# An antibody Fv modelled against ferrous iron transport protein A

The target is ferrous iron transport protein A (FeoA), a bacterial protein associated with the uptake of ferrous iron. The sequence used may represent a single domain.

Target sequence: MSGFVRHRPHRDEEGETNLAALAPGVAARVLHLYGGRELVTRLAALGFTPGTEVRVEQNFGRGPLIVNLRGTRLALGRRESGRVHVLPLE

Starting Fv, heavy chain (HC) and light chain (LC) variable domains: VH: QVQLVQSGAEVKKPGSSVKVSCKASGGTLSNLVVSWVRQAPGQGLEWMGGILLIGDIANYAQKFQGRVTITADESTSTAYMELSSLRSEDTAVYYCAREPPGYTPGNYEDVWGQGTMVTVSS VL: QSVLTQPPSVSGAPGQRVTISCTGGNSDIGDGSLIHWYQQLPGAAPKLLIYGNDQRPSGVPDRFSGSQSGTSASLAITGLQADDEADYYCQSFELVRILSFFGGGTQLTVL

Predicted starting complex, target first:
Amino acid sequence: MSGFVRHRPHRDEEGETNLAALAPGVAARVLHLYGGRELVTRLAALGFTPGTEVRVEQNFGRGPLIVNLRGTRLALGRRESGRVHVLPLE
Amino acid sequence: QVQLVQSGAEVKKPGSSVKVSCKASGGTLSNLVVSWVRQAPGQGLEWMGGILLIGDIANYAQKFQGRVTITADESTSTAYMELSSLRSEDTAVYYCAREPPGYTPGNYEDVWGQGTMVTVSS
Amino acid sequence: QSVLTQPPSVSGAPGQRVTISCTGGNSDIGDGSLIHWYQQLPGAAPKLLIYGNDQRPSGVPDRFSGSQSGTSASLAITGLQADDEADYYCQSFELVRILSFFGGGTQLTVL
């Protein structure tokens, strides 16, 4: 019997990326932060904590990203943005 | 309208410390960062350090590391800058200011304190 | 450690366009940093002219404009007026590091 077996796409590993890789207009949810204690502490204090929604407003491929975090626009360096791992929202 | 009001002028001897206050009137100190900037007579602007008010996280210019401490008391809407081991070269006007945000729509207005003259003389 | 370099002076005649450059001494200065520009009249506190590379605060006329490319930034003043004679400073600021530098300043003379 040929049955139709549906897979839901499994997106956990394939969906995880970092802020620096997102196109402008993309919203995402913070998964976790990478870095030394000082960097992680500063990012968390700004509001980059697991579960928080962030939207990339500007990303020209060079220079800082402009992101919207809870209605606040922040400029992040590309190095720091690469350390904020996220799941893009569908 | 928010104003940043600084403590008055001070005359100090070399080797002593000074603590300058910066109090917000009509609002909060800032939405993110308060910076301290100084200007010696006839010289340019020099950033000394700043404090991220959420979490009370300060950082300082390398030149001042070890001599400067920046703090804030949100309950009194006051920031402080303390500079130790004063030298004659520290004679300057000291300003507190809201750090401009990374990006906003127009209509932003900067807010600087009026400045505090600190004179270090033997 | 970044150093922001500005020309010590620039000049122009009324009605002309002048530019004031601000260049970083380190390739990382444009990553995470935004550039602000200040005007300082004699005896006065600095006044913000441009923030976030290219944004004007309320009350700053559109003949002042800013731009940034790579590790360089520029302030342009068109329709130069006698009242533009002042010192001009660029500032870099990086939010996550809480780190900033001022340029050495540029004295603008209106001929």

The site comprises a helix running through Arg42 and Leu46, a strand from Thr72 to Leu76, neighbouring residues such as Pro64 and Ile66, and a charged helical stretch of Arg78, Arg79 and Glu80. Every structure and binding outcome described here is a prediction, with no measured affinity behind it.

Numbering is sequential along each chain. Binder residues carry an HC or LC label, and unlabelled residues belong to the target. Each step tests a mutation against the parent sequence, meaning the best design up to that point.

## CDR-H3 and the light-chain contacts

Step 1 examines HC P101E, at a CDR-H3 proline that has no stable contact with the target. Predicted binding is essentially unaffected, and the parent sequence is retained. The glutamate finds no steady partner either. A backbone hydrogen bond appears between HC Tyr103 and Arg73, but it brings no evident net benefit.

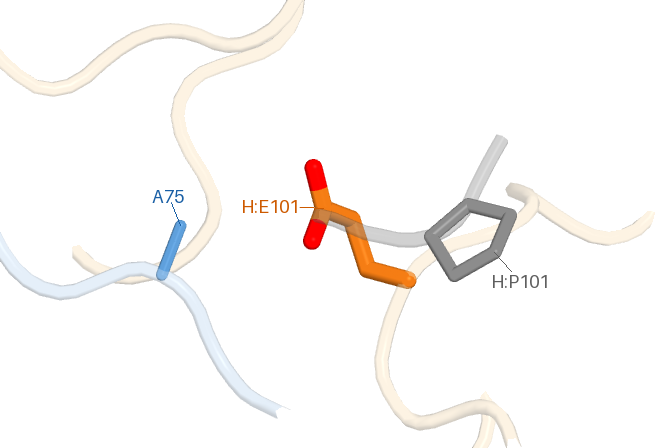
HC P101E near Ala75, with the old side chain in gray, the new one in orange and target residues in blue. In every panel, a dashed line is a polar contact in that particular model; the description keeps to bonds found in a majority of the models.

Step 2 introduces LC L34F in CDR-L1, where the leucine rests against Pro64 and Ala75. Predicted binding is far worse than that of the parent sequence. The variant has no reliable modelled pose, so its contacts cannot be assigned. A rigid aromatic ring may be too bulky for the space beside these two small residues.

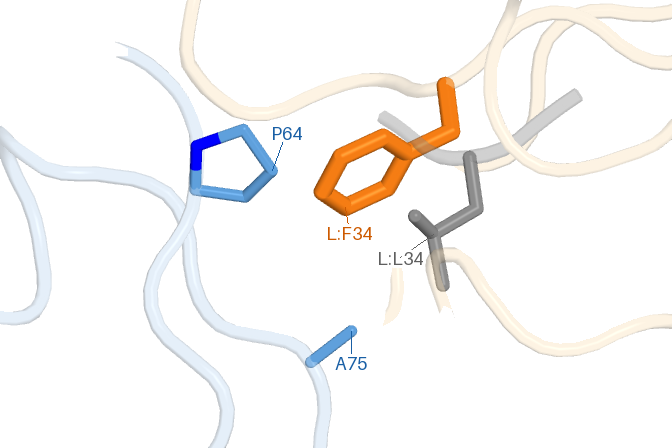
LC L34F with Pro64 and Ala75.

Step 3, LC E94K, reverses the charge of a CDR-L3 glutamate that lies close to the similarly charged Glu80. The prediction is a large regression from the parent sequence, and the complex can no longer be modelled with confidence. Simple electrostatics would suggest the opposite result, and the contacts do not explain it. The glutamate may help to shape its own loop, or lysine may be unwelcome near this arginine-rich site.

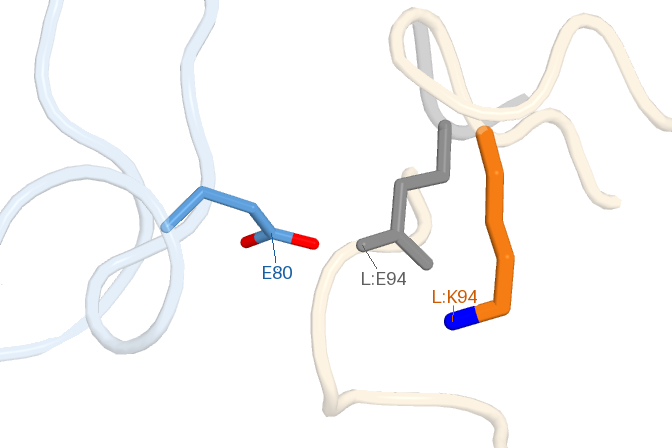
LC E94K with Glu80.

Step 4 makes HC Y103N in CDR-H3, replacing a tyrosine that lies against Ile66 and Arg73. For this variant, the modelled interface binds better, and it becomes the parent sequence. The asparagine keeps the Ile66 contact, gives up packing on Arg73 and forms a hydrogen bond to Gln58. Elsewhere, LC Val96 gains a backbone hydrogen bond to Arg42. A short amide, able both to donate and to accept hydrogen bonds, seems to suit Gln58 and may let the Fv settle more closely.

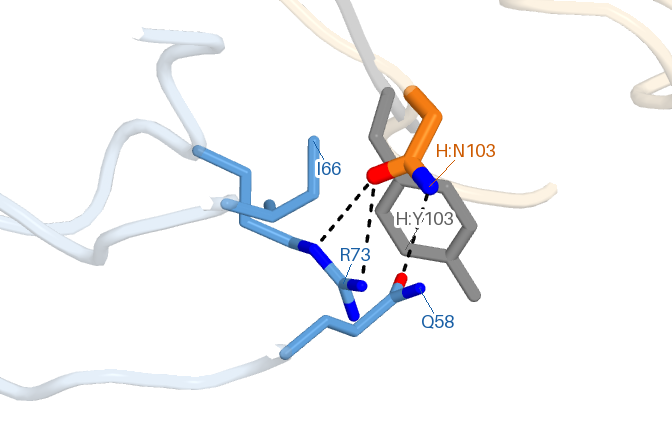
HC Y103N with Gln58, Ile66 and Arg73.

Step 5 tests LC V96N. Besides its backbone bond to Arg42, this CDR-L3 valine packs against Leu43 and Glu80. The substitution sharply reduces predicted affinity and leaves no dependable pose. Asparagine is close to valine in size, so polarity is a plausible cause: an amide beside Leu43 would shed water without an obvious replacement partner. Loss of the branched side chain could also loosen the loop.

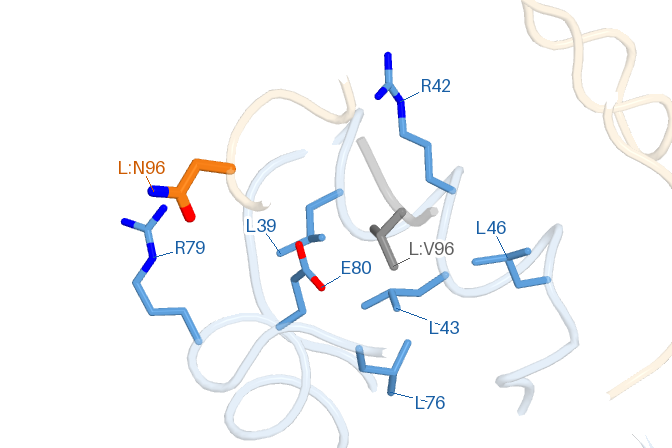
LC V96N, laid onto the earlier design's pose, with nearby residues including Arg42, Leu43 and Glu80.

Step 6 concerns LC D31F in CDR-L1. The aspartate sits against Gly77 and Arg78 and hydrogen-bonds to the Arg78 backbone. If this mutation is made, the parent sequence is expected to be the better binder by a wide margin. The variant cannot be placed confidently on the target. Phenylalanine has no side-chain group to make that hydrogen bond, and it removes a negative charge beside two arginines, either of which could contribute.

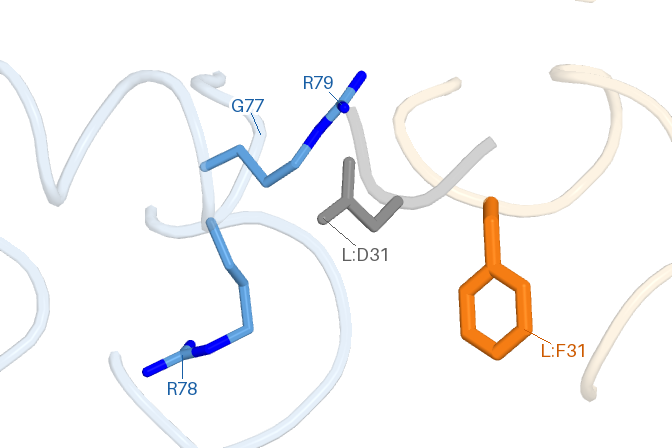
LC D31F, laid onto the earlier design's pose, with Gly77, Arg78 and Arg79.

Step 7 examines LC L95F, at a CDR-L3 leucine that touches both Leu46 on the helix and Leu74 on the strand. Computed binding is greatly diminished, again without a trustworthy pose. Since both side chains are hydrophobic, the difficulty is probably one of size or shape in the space between the two target leucines.

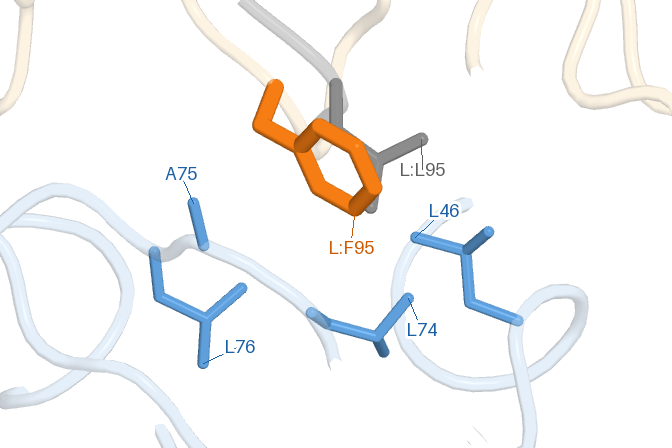
LC L95F with Leu46, Leu74, Ala75 and Leu76.

## CDR-H3 along the target strands

Step 8 introduces HC N103K into a parent sequence that still carries only HC Y103N. The asparagine bonds to Gln58 and contacts Ile66. Predicted binding after the mutation is worse than that of the parent sequence. Lysine preserves the Ile66 contact but loses the Gln58 bond, while HC Thr104 gains a hydrogen bond to the Arg73 backbone. Both tyrosine and lysine reach Ile66, yet only asparagine engages Gln58, which suggests that this bond underlies the preference.

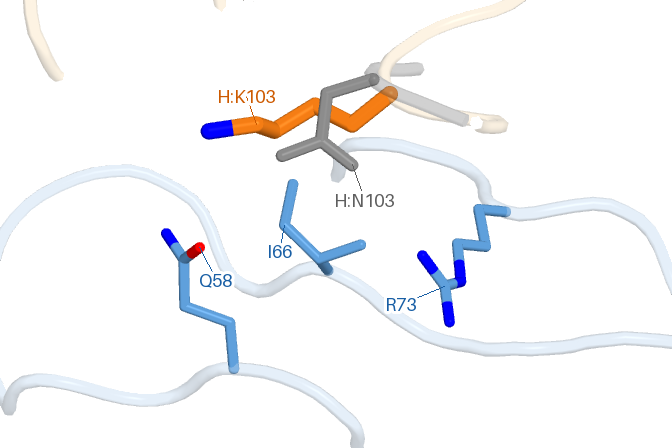
HC N103K with Gln58, Ile66 and Arg73.

Step 9, HC T104Y, enlarges the adjacent threonine, which only grazes Arg73. The computed result is a regression from the parent sequence. The tyrosine does pack against Arg73, so the added contact does not account for the outcome. The ring may impose a cost on the loop's conformation that outweighs it.

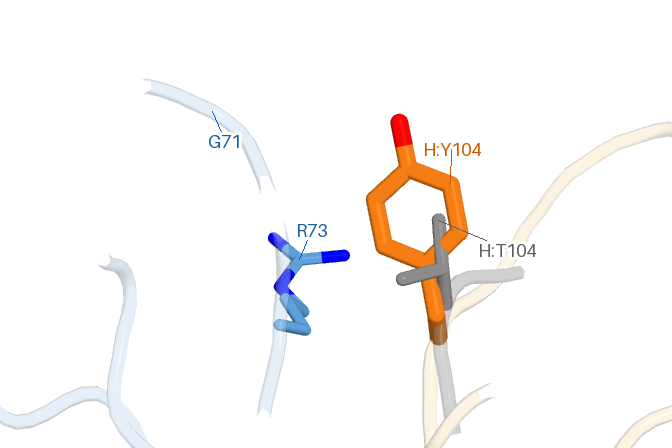
HC T104Y with Gly71 and Arg73.

## CDR-H1 and CDR-H2 at the edge of the site

Step 10 makes HC N31F in CDR-H1, where the asparagine has marginal contact with Leu46 and Thr72. For this variant, the interface is predicted to bind about as well as before, and the parent sequence stays. The phenylalanine makes no lasting contact with the target, so its extra hydrophobic surface apparently goes unused.

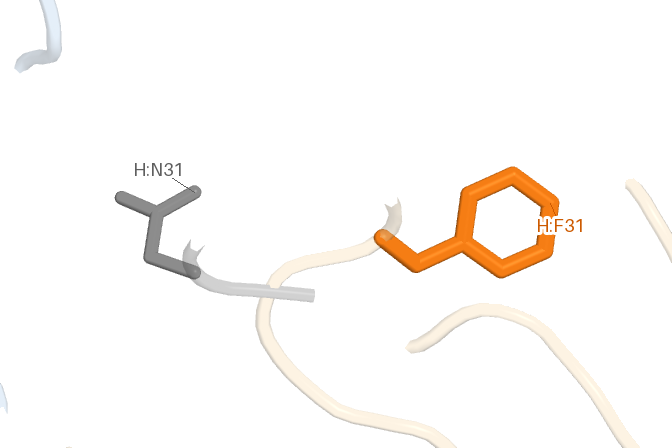
HC N31F, with the old binder laid onto the new pose and no target residue close enough to be drawn.

Step 11 tests HC I54K, at a CDR-H2 isoleucine that just brushes Ala45. The substitution enhances predicted affinity and is carried forward alongside HC Y103N. The lysine touches Ala45 just as lightly, so local contacts offer little explanation. HC Thr104 gains a hydrogen bond to the Arg73 backbone, although the same bond appears in step 8 and does not guarantee improvement. A charged side chain may simply suit this peripheral position better than a hydrophobic one.

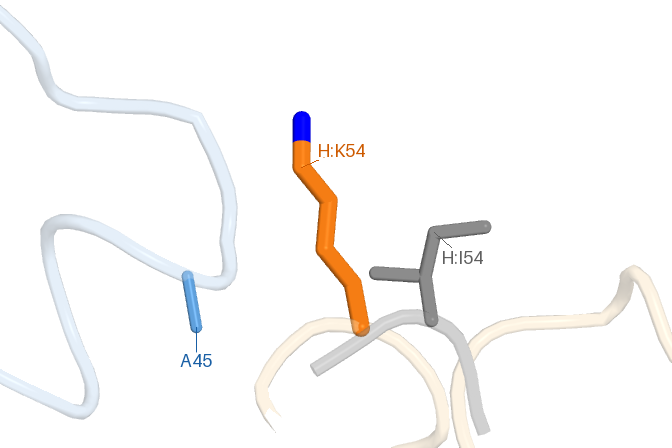
HC I54K with Ala45.

## CDR-L3 and CDR-H2 around the Arg42 helix

Step 12 concerns LC R97W in CDR-L3. The arginine's contact with the target is a backbone hydrogen bond to Arg42. With this mutation, the variant is expected to outperform the parent sequence, and it takes over that role. Tryptophan keeps the backbone bond, packs against Glu38, Leu39, Arg42 and Glu80, and adds a hydrogen bond to Glu80. The broad indole, with its NH donor, appears well matched to this partly polar surface, and it also removes a positive charge near Arg42. These gains seem to outweigh the loss of LC Val96 packing against Leu43 and Glu80.

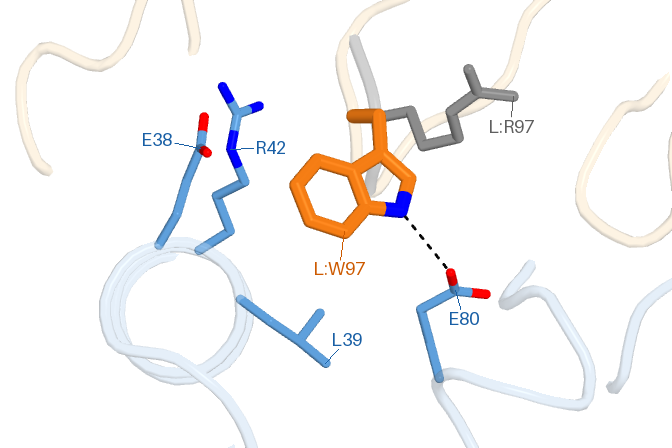
LC R97W with Glu38, Leu39, Arg42 and Glu80.

Step 13 examines HC I57W, at a CDR-H2 isoleucine that leans on Thr41 and Arg42. Modelled binding is diminished. The tryptophan retains contact with Arg42 but loses Thr41, suggesting that the compact, branched side chain follows this face of the helix better than a large flat ring.

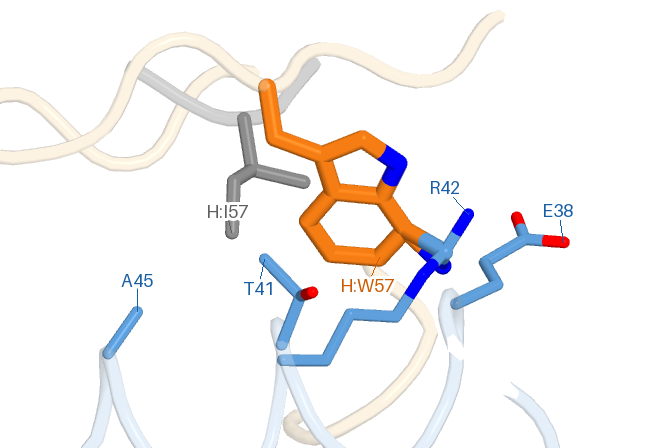
HC I57W with Glu38, Thr41, Arg42 and Ala45.

Step 14 introduces LC W97Y, replacing the tryptophan that spans Glu38, Leu39, Arg42 and Glu80. Predicted binding is much worse than that of the parent sequence. Tyrosine keeps its hydrogen bonds and packing with Arg42 and Glu80 but does not reach Glu38 or Leu39. HC Ile57 also loses Thr41, and LC Glu94 is no longer close to Glu80, hinting at a shifted pose. Arginine likewise misses Glu38 and Leu39, so tryptophan's advantage probably lies in covering them.

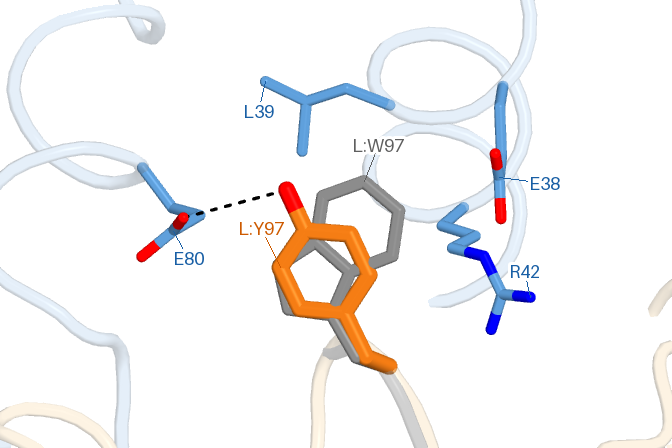
LC W97Y with Glu38, Leu39, Arg42 and Glu80.

Step 15, LC L95N, places an amide at the position that contacts Leu46 and Leu74. The prediction is a large regression from the parent sequence. The asparagine forms a hydrogen bond to the Ala75 backbone but loses both leucine contacts. The heavy chain is affected too: HC Leu52 loses Leu46, HC Ile57 loses Thr41, and HC Pro101 loses Leu74. Together with step 7, this suggests that the position needs both the hydrophobicity and the shape of leucine to seat the Fv.

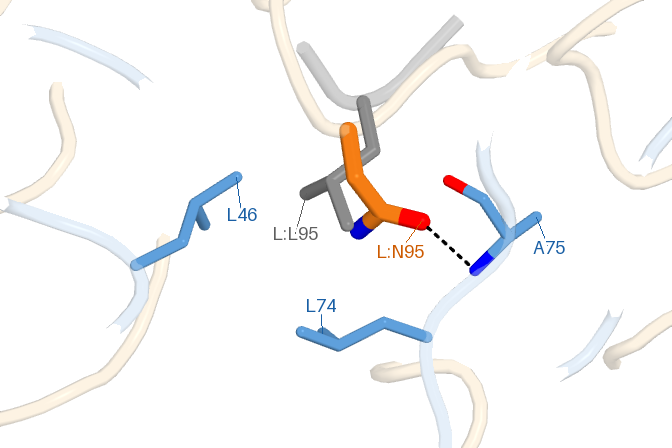
LC L95N with Leu46, Leu74 and Ala75.

## The assembled interface

The best design overall carries HC I54K + HC Y103N + LC R97W. It is predicted to bind far better than the starting Fv, and its interface is modelled with confidence.

Final sequence: VH: QVQLVQSGAEVKKPGSSVKVSCKASGGTLSNLVVSWVRQAPGQGLEWMGGILLKGDIANYAQKFQGRVTITADESTSTAYMELSSLRSEDTAVYYCAREPPGNTPGNYEDVWGQGTMVTVSS VL: QSVLTQPPSVSGAPGQRVTISCTGGNSDIGDGSLIHWYQQLPGAAPKLLIYGNDQRPSGVPDRFSGSQSGTSASLAITGLQADDEADYYCQSFELVWILSFFGGGTQLTVL

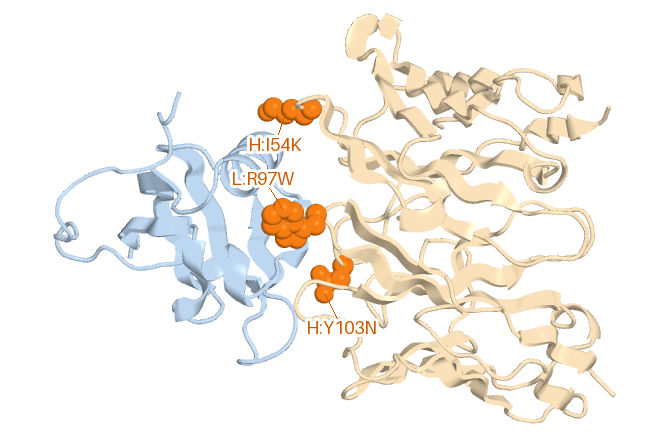
The whole final complex, with the target in pale blue, the binder in pale orange and side chains that differ from the start as orange spheres.

The predictions favor an aliphatic centre, with LC Leu95 against Leu46 and Leu74, LC Leu34 against Ala75, and HC Ile57 against Thr41 and Arg42. Valine is preferred to asparagine at LC 96, whose backbone bonds to Arg42. HC Leu52 and HC Pro101 add packing in the final model, although the former is untested and the latter tolerates glutamate in the starting design.

Around this centre, the models favor tryptophan at LC 97 to cover Glu38 and Leu39 while bonding to Glu80. They also favor short polar side chains with specific partners: HC Asn103 with Gln58, HC Thr104 with the Arg73 backbone, and LC Asp31 with the Arg78 backbone. LC Glu94 and HC Lys54 are preferred to the alternatives tried, despite lying near like charges at Glu80 and Arg70, respectively.

The predictions argue against the larger aromatic residues tried at LC 31, LC 34, LC 95, HC 57 and HC 104, against asparagine at LC 95 or LC 96, and against lysine at LC 94 or HC 103. Added bulk is favored only at LC 97, where the ring finds more target surface to cover and tyrosine is a poor substitute.